The surface this nanobody covers, on a Knr4/Smi1-like domain-containing protein from Pseudomonadota, runs across strands where glutamates sit beside hydrophobic side chains, over a glycine-rich loop and up to a helix bearing two tyrosines. The binder meets it with all three of its CDR loops and a framework tryptophan.

Target sequence: MTNVPPELIAYHQSGKSLVCELDVSPFLCEFWPLDELERYNQEYEVSEYAAGYFGFATNGGGEMYAISPSGTVVYLPFIGMEPEAAREIAASWHSFEGMLRNAL

Starting nanobody: EVQLLESGGGEVQPGGSLRLSCAASGFTFSDYYMSWYRQAPGKQREWVSTINLGGKTYYAESVKGRFTISRDNAKNTLYLQMSSLRAEDTAVYYCAKLQFLRDVSPRDLGPYWGQGTLVTVKP

Backbone model:
């Protein structure tokens, strides 16, 4: 049984790039490996500090990308993580995926 | 070990120019996105500019048209050319190496930071 959101599983299985750019500072999205997603969320204690959120990538600048309980895509800071610190990037996974460009 | 050494800060008049440099070592410089961040007294560190592997550049709206980021991969050096400086540009400026997961553990996912160089724009 897996807690990984199905849209992330589908993205990883699609063969699309796991290192991407988008028009949100600092313009980098680096996906965590699919088989590490649950472990990284456990190690960062996402359920403890931001219940209902699921982290899936980093921007390299001190924030993770996460799917919120309402299905939006947000930044969560690694330090000072709480739902009130979330900053919305996209209203849905579909919208977020459309923002991504391959970085290499 | 990764080292980032910023230099070129100082005092300037409004409208003046400065060029910041960041000497990088301990990693394959050309493999990483590089950024400048800044932190004014009493404020959170904020993003200023990013340069990607191919040299494409991105800027915060507050500095667009006034600042130019560049890199010299042969010299392992990142630059920030600042012009038309304003009092609100006063801050410590930090060079940052943005990470790829392949080179770090999951607990080290923030940028690697330099020590910073102070830019003071006189009122």
């Amino acid at each position: 049984m897996t807690n990984v959101p199905p849209e992330l599983i589908a993205y990883h299985q699609s063969g699309k790039s796991l290192v991407c750019e988008l028009d949100v500072s600092p313009f980098l999205c680096e996906f965590w490996p699919l088989d590490e997603l649950e472990r990284y969320n456990q190690e960062y204690e996402v359920s403890e500090y931001a219940a209902g959120y699921f982290g899936f990538a980093t921007n390299g600048g001190g924030e993770m990308y996460a799917i919120s309980p309402s299905g939006t895509v947000v930044y969560l800071p690694f330090i000072g993580m709480e739902p009130e610190a979330a900053r919305e990037i996209a209203a849905s996974w579909h919208s977020f995926e459309g923002m991504l460009r391959n970085a290499l | 070990e990764v080292q980032l050494l910023e230099s070129g800060g100082g005092e300037v008049q409004p409208g003046g120019s400065l060029r910041l440099s960041c000497a990088a070592s301990g990693f394959t410089f050309s493999d990483y996105y590089m950024s400048w961040y800044r932190q004014a007294p009493g404020k959170q560190r904020e993003w200023v500019s990013t340069i990607n592997l191919g040299g494409k550049t991105y800027y915060a709206e507050s500095v667009k048209g006034r600042f130019t980021i560049s890199r010299d991969n042969a010299k392992n050096t990142l630059y920030l050319q600042m012009s038309s400086l304003r009092a609100e540009d006063t801050a410590v400026y930090y060079c940052a190496k943005l990470q790829f997961l392949r080179d770090v553990s999951p607990r080290d996912l923030g940028p690697y930071w330099g020590q910073g160089t102070l830019v003071t724009v006189k009122p």

Every structure and every change in binding described here is computed, not measured. Each trial compares a mutation with the reference, the best design so far. Residues are numbered sequentially along each chain, without an antibody numbering scheme.

## Trial 1: Pro111Gln

Pro111Gln ranks worse than the starting design. The proline, in the binder's CDR3, rests against target Gly61 in the glycine-rich loop. The glutamine variant cannot be placed on the target with confidence, so its contacts are unknown. Proline restricts the backbone, and losing that restraint may unsettle CDR3.

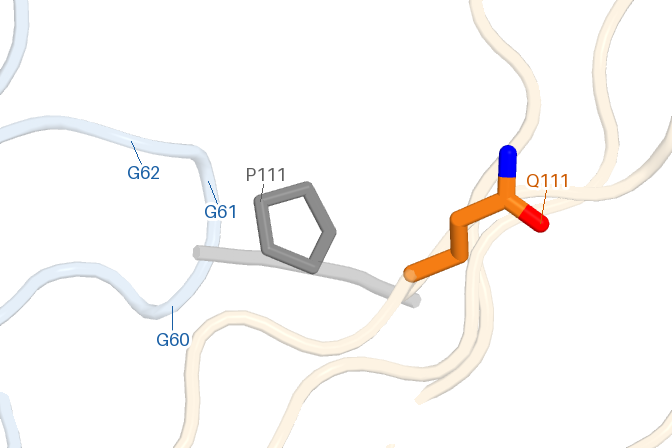
Pro111Gln, overlaid on the earlier design's pose, with the old side chain in gray, the new one in orange and target Gly60, Gly61 and Gly62 in blue. These views use one predicted model apiece and draw its polar contacts as dashes; the description keeps to bonds found in a majority of the models.

## Trial 2: Phe100Tyr

Phe100Tyr is predicted to improve binding and becomes part of the reference. Either ring at this CDR3 position lies against target Leu28 and Glu30, while elsewhere binder Tyr33 picks up a contact with target Ala103. Tyrosine's hydroxyl may suit a partly polar patch, although no new hydrogen bond from it appears to confirm this.

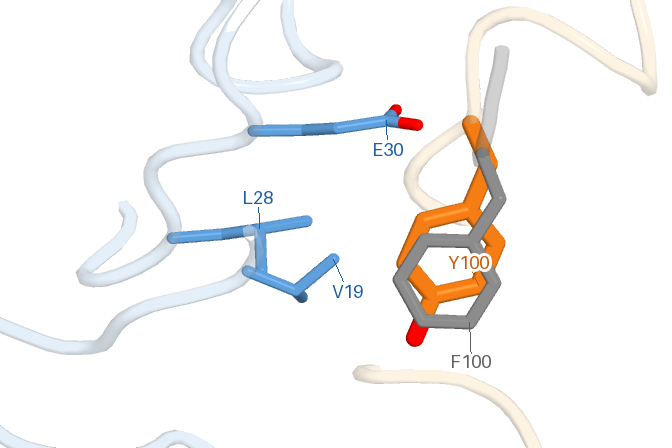
Phe100Tyr beside target Val19, Leu28 and Glu30.

## Trial 3: Tyr33His

Tyr33His underperforms badly in silico. The CDR1 tyrosine hydrogen-bonds to target Glu21 and presses against Glu21, Leu28 and Ala103; histidine keeps only Leu28. Binder Thr50 also loses its hydrogen bond to the backbone of target Pro26 as the nearby packing rearranges. The shorter ring probably cannot span the distance from the leucine to the glutamate.

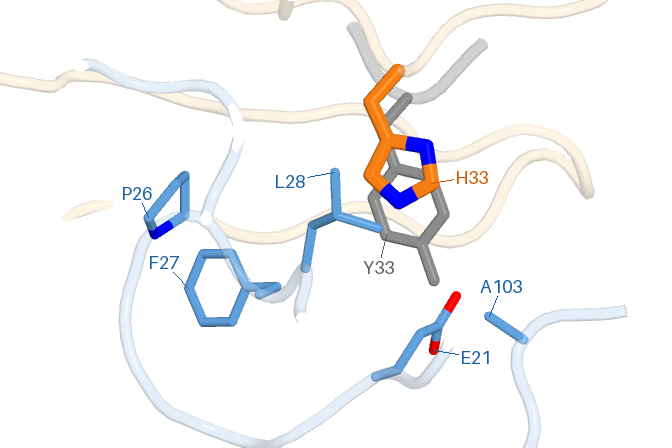
Tyr33His among target Glu21, Pro26, Phe27, Leu28 and Ala103.

## Trial 4: Tyr58His

The CDR2 mutation Tyr58His is predicted to be deleterious. In the reference, the tyrosine forms hydrogen bonds with target Glu21 and Arg101 and lies against Glu21 and Phe27. Histidine retains the Glu21 bond and the Phe27 contact but gives up the rest, suggesting that a hydrogen bond to the glutamate is only part of this position's job.

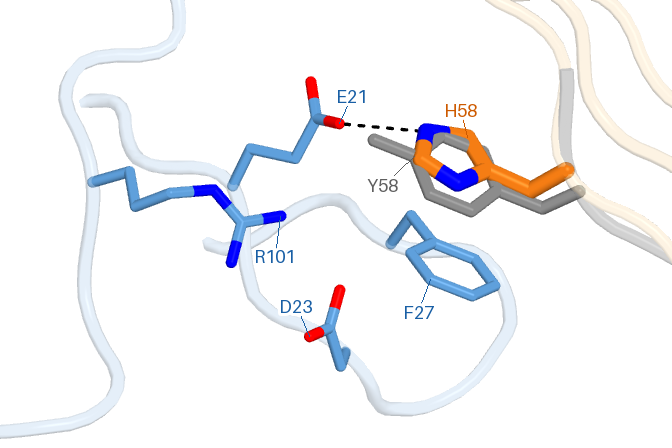
Tyr58His with target Glu21, Asp23, Phe27 and Arg101.

## Trial 5: Gln99Asn

With Gln99Asn, the design ranks worse. The backbone of this CDR3 glutamine hydrogen-bonds to the backbone of target Gly60, whereas asparagine only grazes Thr58 and Gly60. Since the lost bond belongs to the main chain, the shorter side chain probably acts indirectly, by changing how the loop sits.

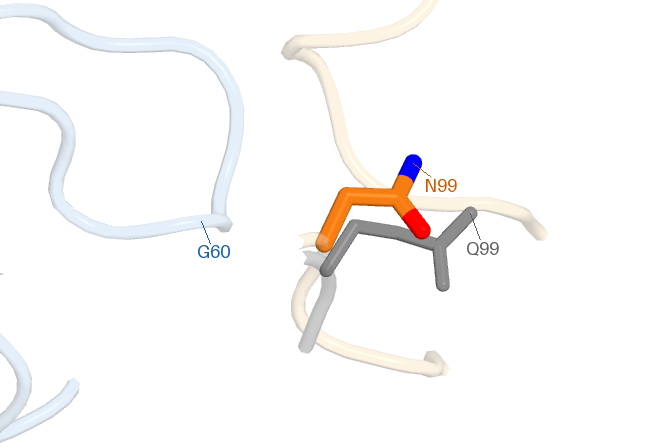
Gln99Asn next to target Gly60.

## Trial 6: Pro111Leu

Pro111Leu is predicted to impair binding severely. Leucine keeps the contact with target Gly61 and adds Gly62, but farther away binder Tyr33 loses target Ala103, and binder Tyr58 its hydrogen bond to target Arg101. These shifts hardly explain so large a drop. With both a polar and a hydrophobic replacement ranking lower, proline's backbone geometry looks like the useful feature.

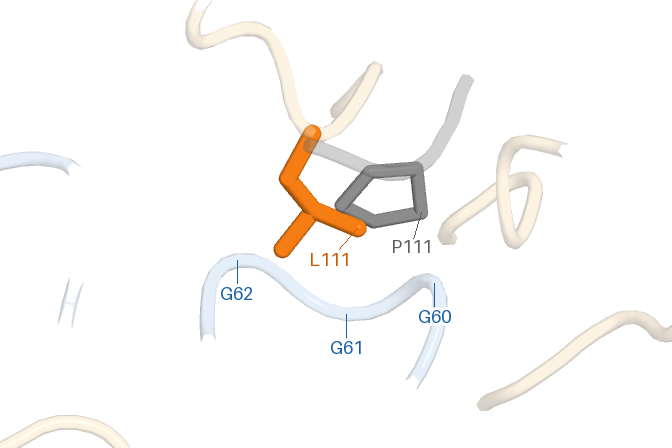
Pro111Leu alongside target Gly60, Gly61 and Gly62.

## Trial 7: Tyr58Asn

Tyr58Asn underperforms the reference in silico. Asparagine still touches target Phe27 but bonds to neither Glu21 nor Arg101. Its neighbours adjust: among other shifts, binder Lys56 gains a salt bridge with target Asp23, and binder Tyr33 stops packing against Glu21. The new charge pair apparently does not make up for the tyrosine's reach and broad ring.

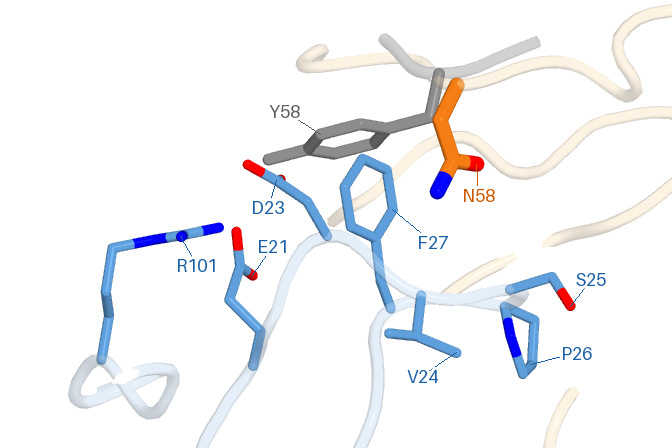
Tyr58Asn near target Glu21, Asp23, Phe27 and Arg101.

## Trial 8: Leu98Val

Leu98Val ranks far worse. This CDR3 leucine touches target Pro26, Leu28 and Gly60, linking a hydrophobic patch to the glycine-rich loop. No reliable pose emerges for the variant. Valine is also hydrophobic, but it is shorter and branches closer to the backbone, so it may fail to fill the same space.

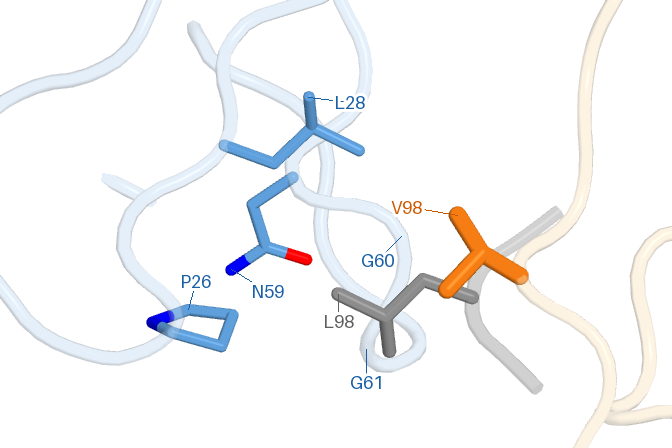
Leu98Val with target Pro26, Leu28 and Gly60.

## Trial 9: Leu98Thr

Leu98Thr is predicted to be strongly deleterious. Again the binder's placement is too uncertain to say what becomes of the contacts with target Pro26, Leu28 and Gly60. Threonine has roughly valine's shape but carries a hydroxyl, so their shared outcome points to length and shape more than polarity.

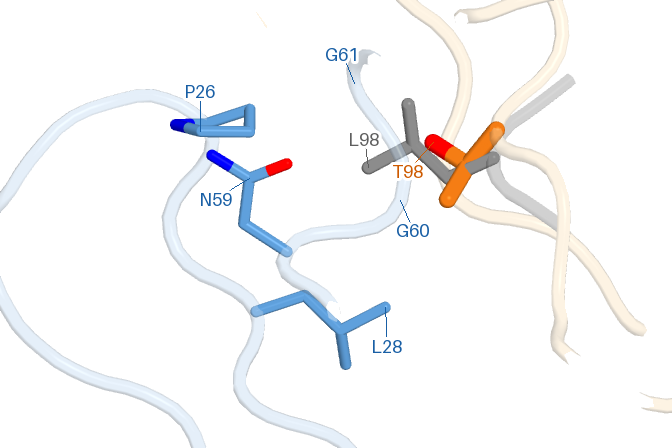
Leu98Thr amid target Pro26, Leu28, Asn59, Gly60 and Gly61.

## Trial 10: Gly110Ser

The design carrying Gly110Ser ranks far worse. The CDR3 glycine only brushes target Gly60, Gly61 and Gly62, and serine makes similarly faint contact with Gly60, Gly62 and Ile79. Binder Pro111 gains a contact with target Gly60, while binder Tyr33 loses target Ala103. These small changes do not account for the size of the penalty.

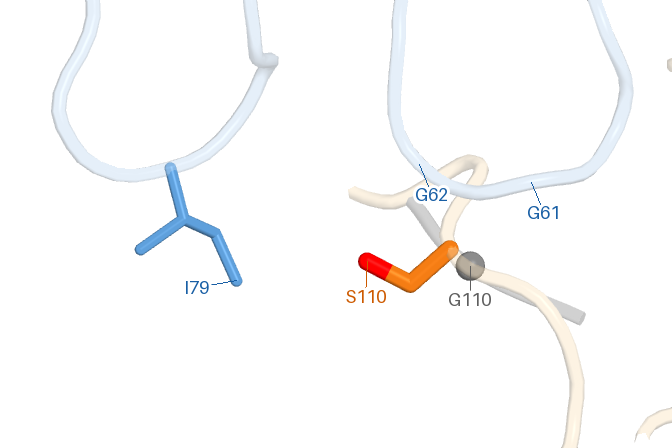
Gly110Ser beside target Gly61, Gly62 and Ile79.

## Trial 11: Tyr100Trp

Tyr100Trp outperforms the reference in silico and is carried forward. Tryptophan keeps the contacts with target Leu28 and Glu30 and extends to Val19. Its double ring plausibly covers more of the hydrophobic surface on these strands. The gain comes even though binder Tyr33 lets go of target Ala103 and binder Tyr58 loses its bond to target Arg101, so neither interaction seems essential.

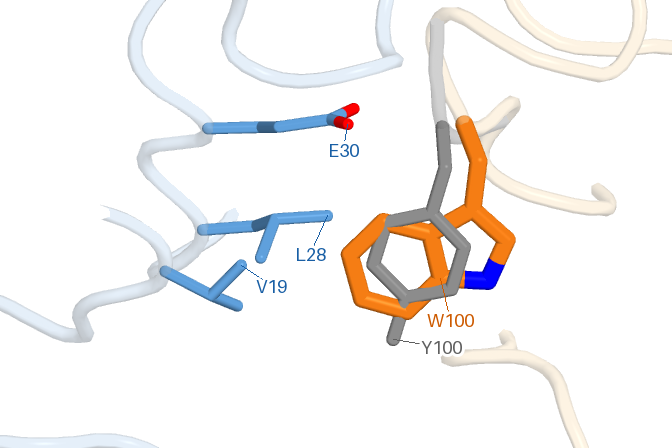
Tyr100Trp with target Val19, Leu28 and Glu30.

## Trial 12: Leu98Thr

Tried on the reference that now contains Trp100, Leu98Thr is again predicted to impair binding greatly. Leucine still sits against target Pro26, Leu28 and Gly60, and the threonine variant still lacks a trustworthy pose. Although binder Trp100 also touches Leu28, it does not appear to compensate for the missing leucine.

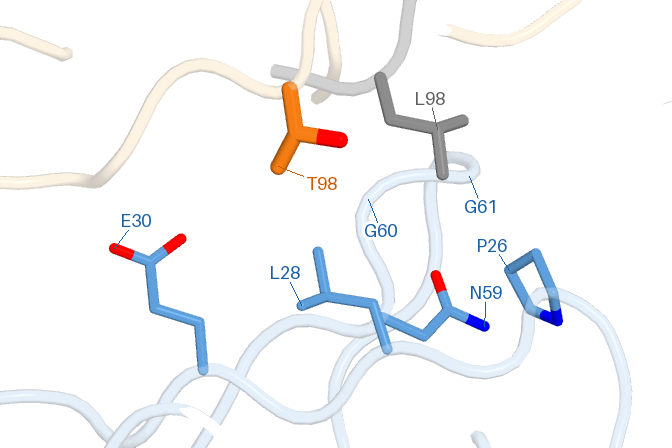
Leu98Thr near target Pro26, Leu28, Glu30 and Gly60.

## Trial 13: Gly110Ser

Gly110Ser, repeated on the Trp100 reference, is predicted to be about neutral, and the glycine stays. Serine trades glancing contacts with the target's glycine-rich loop for one with Ile79. The backbones of binder Pro106 and Leu109 lose hydrogen bonds to target Tyr44 and Gly62, respectively. The contacts leave it unclear why this mutation costs so much in one background and so little in another.

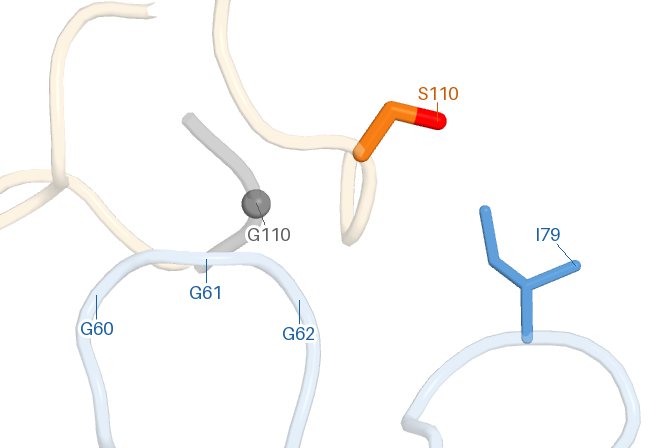
Gly110Ser alongside target Gly60, Gly61, Gly62 and Ile79.

## Trial 14: Leu101Tyr

Leu101Tyr ranks far better and joins Trp100 in the reference. The CDR3 leucine touches target Trp32 and Tyr40, and its backbone hydrogen-bonds to Glu30. Tyrosine preserves all of this and adds packing against Glu30 and Pro33. Aromatic rings pair well with prolines and other aromatics, which may be why it suits this site.

The rest of CDR3 adjusts too. The backbone hydrogen bond to target Tyr44 passes from binder Pro106 to Val104, binder Leu109 gains target Ile79 while losing its backbone bond to Gly62, and binder Pro111 settles against that glycine.

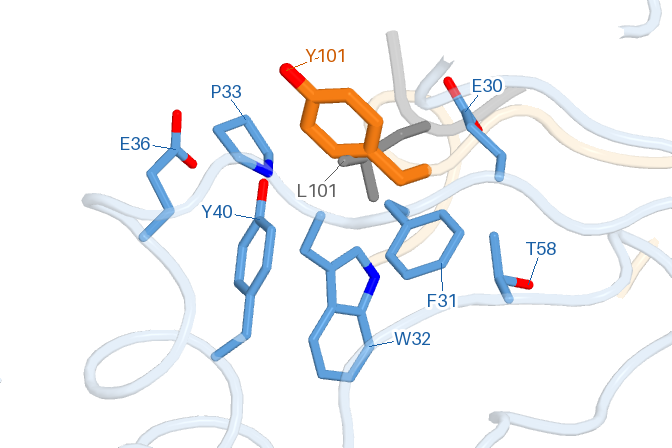
Leu101Tyr among target Glu30, Trp32, Pro33 and Tyr40.

## Trial 15: Trp100Phe

Trp100Phe, which restores the starting residue, underperforms by a wide margin in silico. Where tryptophan covers target Val19, Leu28 and Glu30, phenylalanine now holds only Glu30. Binder Val104 also loses its bond to target Tyr44, and binder Leu109 its contact with Ile79. The larger ring appears to matter even with Tyr101 next door.

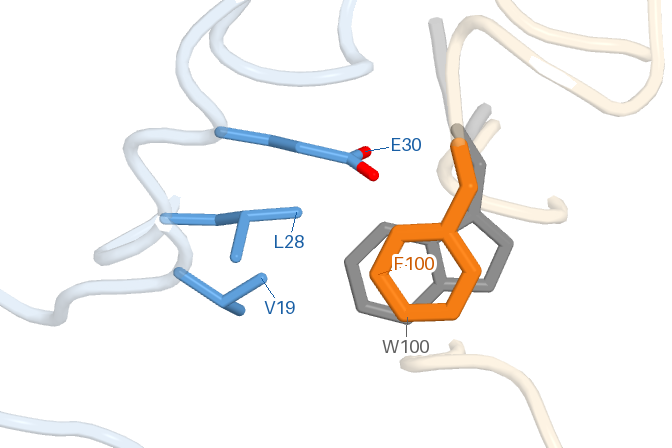
Trp100Phe next to target Val19, Leu28 and Glu30.

## Trial 16: Ser105Gln

Ser105Gln is predicted to impair binding. Both side chains at this CDR3 position merely skim target Tyr44. The differences lie elsewhere: binder Val104 loses its backbone bond to Tyr44, and binder Pro111 comes away from target Gly62. A residue that contributes little contact may still help shape its loop.

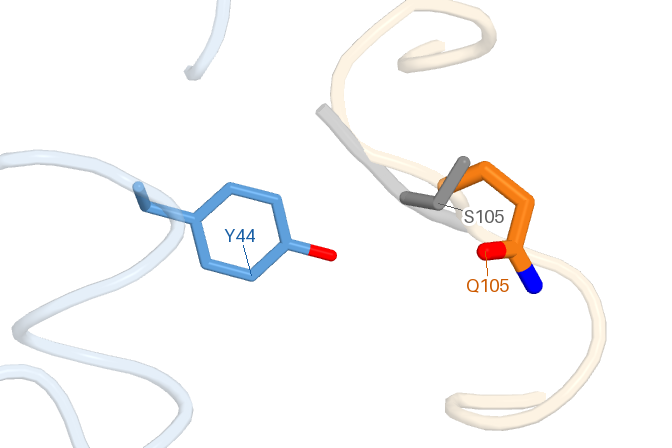
Ser105Gln beside target Tyr44.

## Trial 17: Asn52His

In CDR2, Asn52His ranks worse. Histidine keeps asparagine's hydrogen bond to target Glu21, packs against that residue and adds a bond to the backbone of target Ala103. The contacts do not explain the result, a reminder that extra interactions need not mean better predicted binding.

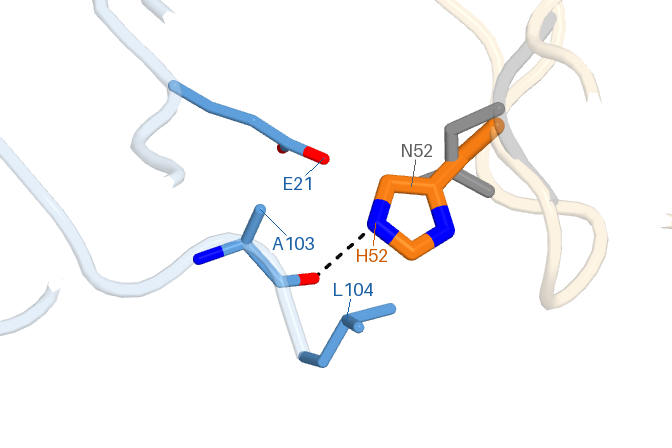
Asn52His with target Glu21, Ala103 and Leu104.

## Trial 18: Ser105Trp

Ser105Trp is predicted to be deleterious. Tryptophan replaces serine's light touch on target Tyr44 with packing against Glu43 on the same helix. As with glutamine, however, binder Val104 loses its bond to Tyr44 and binder Pro111 its contact with Gly62. The shared pattern suggests that bulk here disturbs the way CDR3 lies.

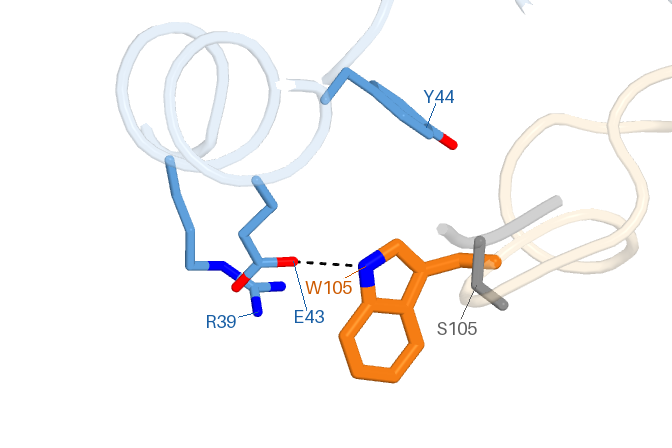
Ser105Trp near target Arg39, Glu43 and Tyr44.

## What this target wants from a binder

The best design carries Phe100Trp + Leu101Tyr, the tryptophan having arrived by way of tyrosine. It ranks far better than the start, and its interface is predicted with confidence.

Final nanobody: EVQLLESGGGEVQPGGSLRLSCAASGFTFSDYYMSWYRQAPGKQREWVSTINLGGKTYYAESVKGRFTISRDNAKNTLYLQMSSLRAEDTAVYYCAKLQWYRDVSPRDLGPYWGQGTLVTVKP

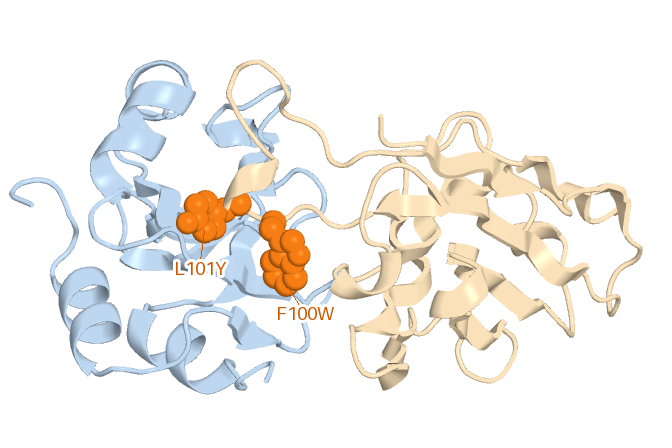
The final complex, with the target in pale blue, the binder in pale orange and the changed side chains, Trp100 and Tyr101, as orange spheres.

The predictions favor large aromatic side chains at two neighbouring CDR3 positions: tryptophan at 100, spanning target Val19, Leu28 and Glu30, and tyrosine at 101, against target Glu30, Trp32, Pro33 and Tyr40. They also favor leucine at binder position 98, reaching target Pro26, Leu28 and Gly60.

Around target Glu21, the preferred hydrogen-bond partners are the binder's original Tyr33, Asn52 and Tyr58. Along the glycine-rich loop, the predictions support keeping binder Gln99 and Pro111, probably for their backbone geometry. Binder Trp47, Thr50, Val104, Pro106 and Leu109 complete the modelled interface, but no trial tests alternatives to them.

The changes to avoid in the binder, on this computed evidence, are short branched residues at 98, smaller side chains at 33, 58 or 100, histidine at 52, asparagine at 99, bulk at 105 and loss of the proline at 111. Serine at 110 is at best neutral, so glycine remains the safer choice.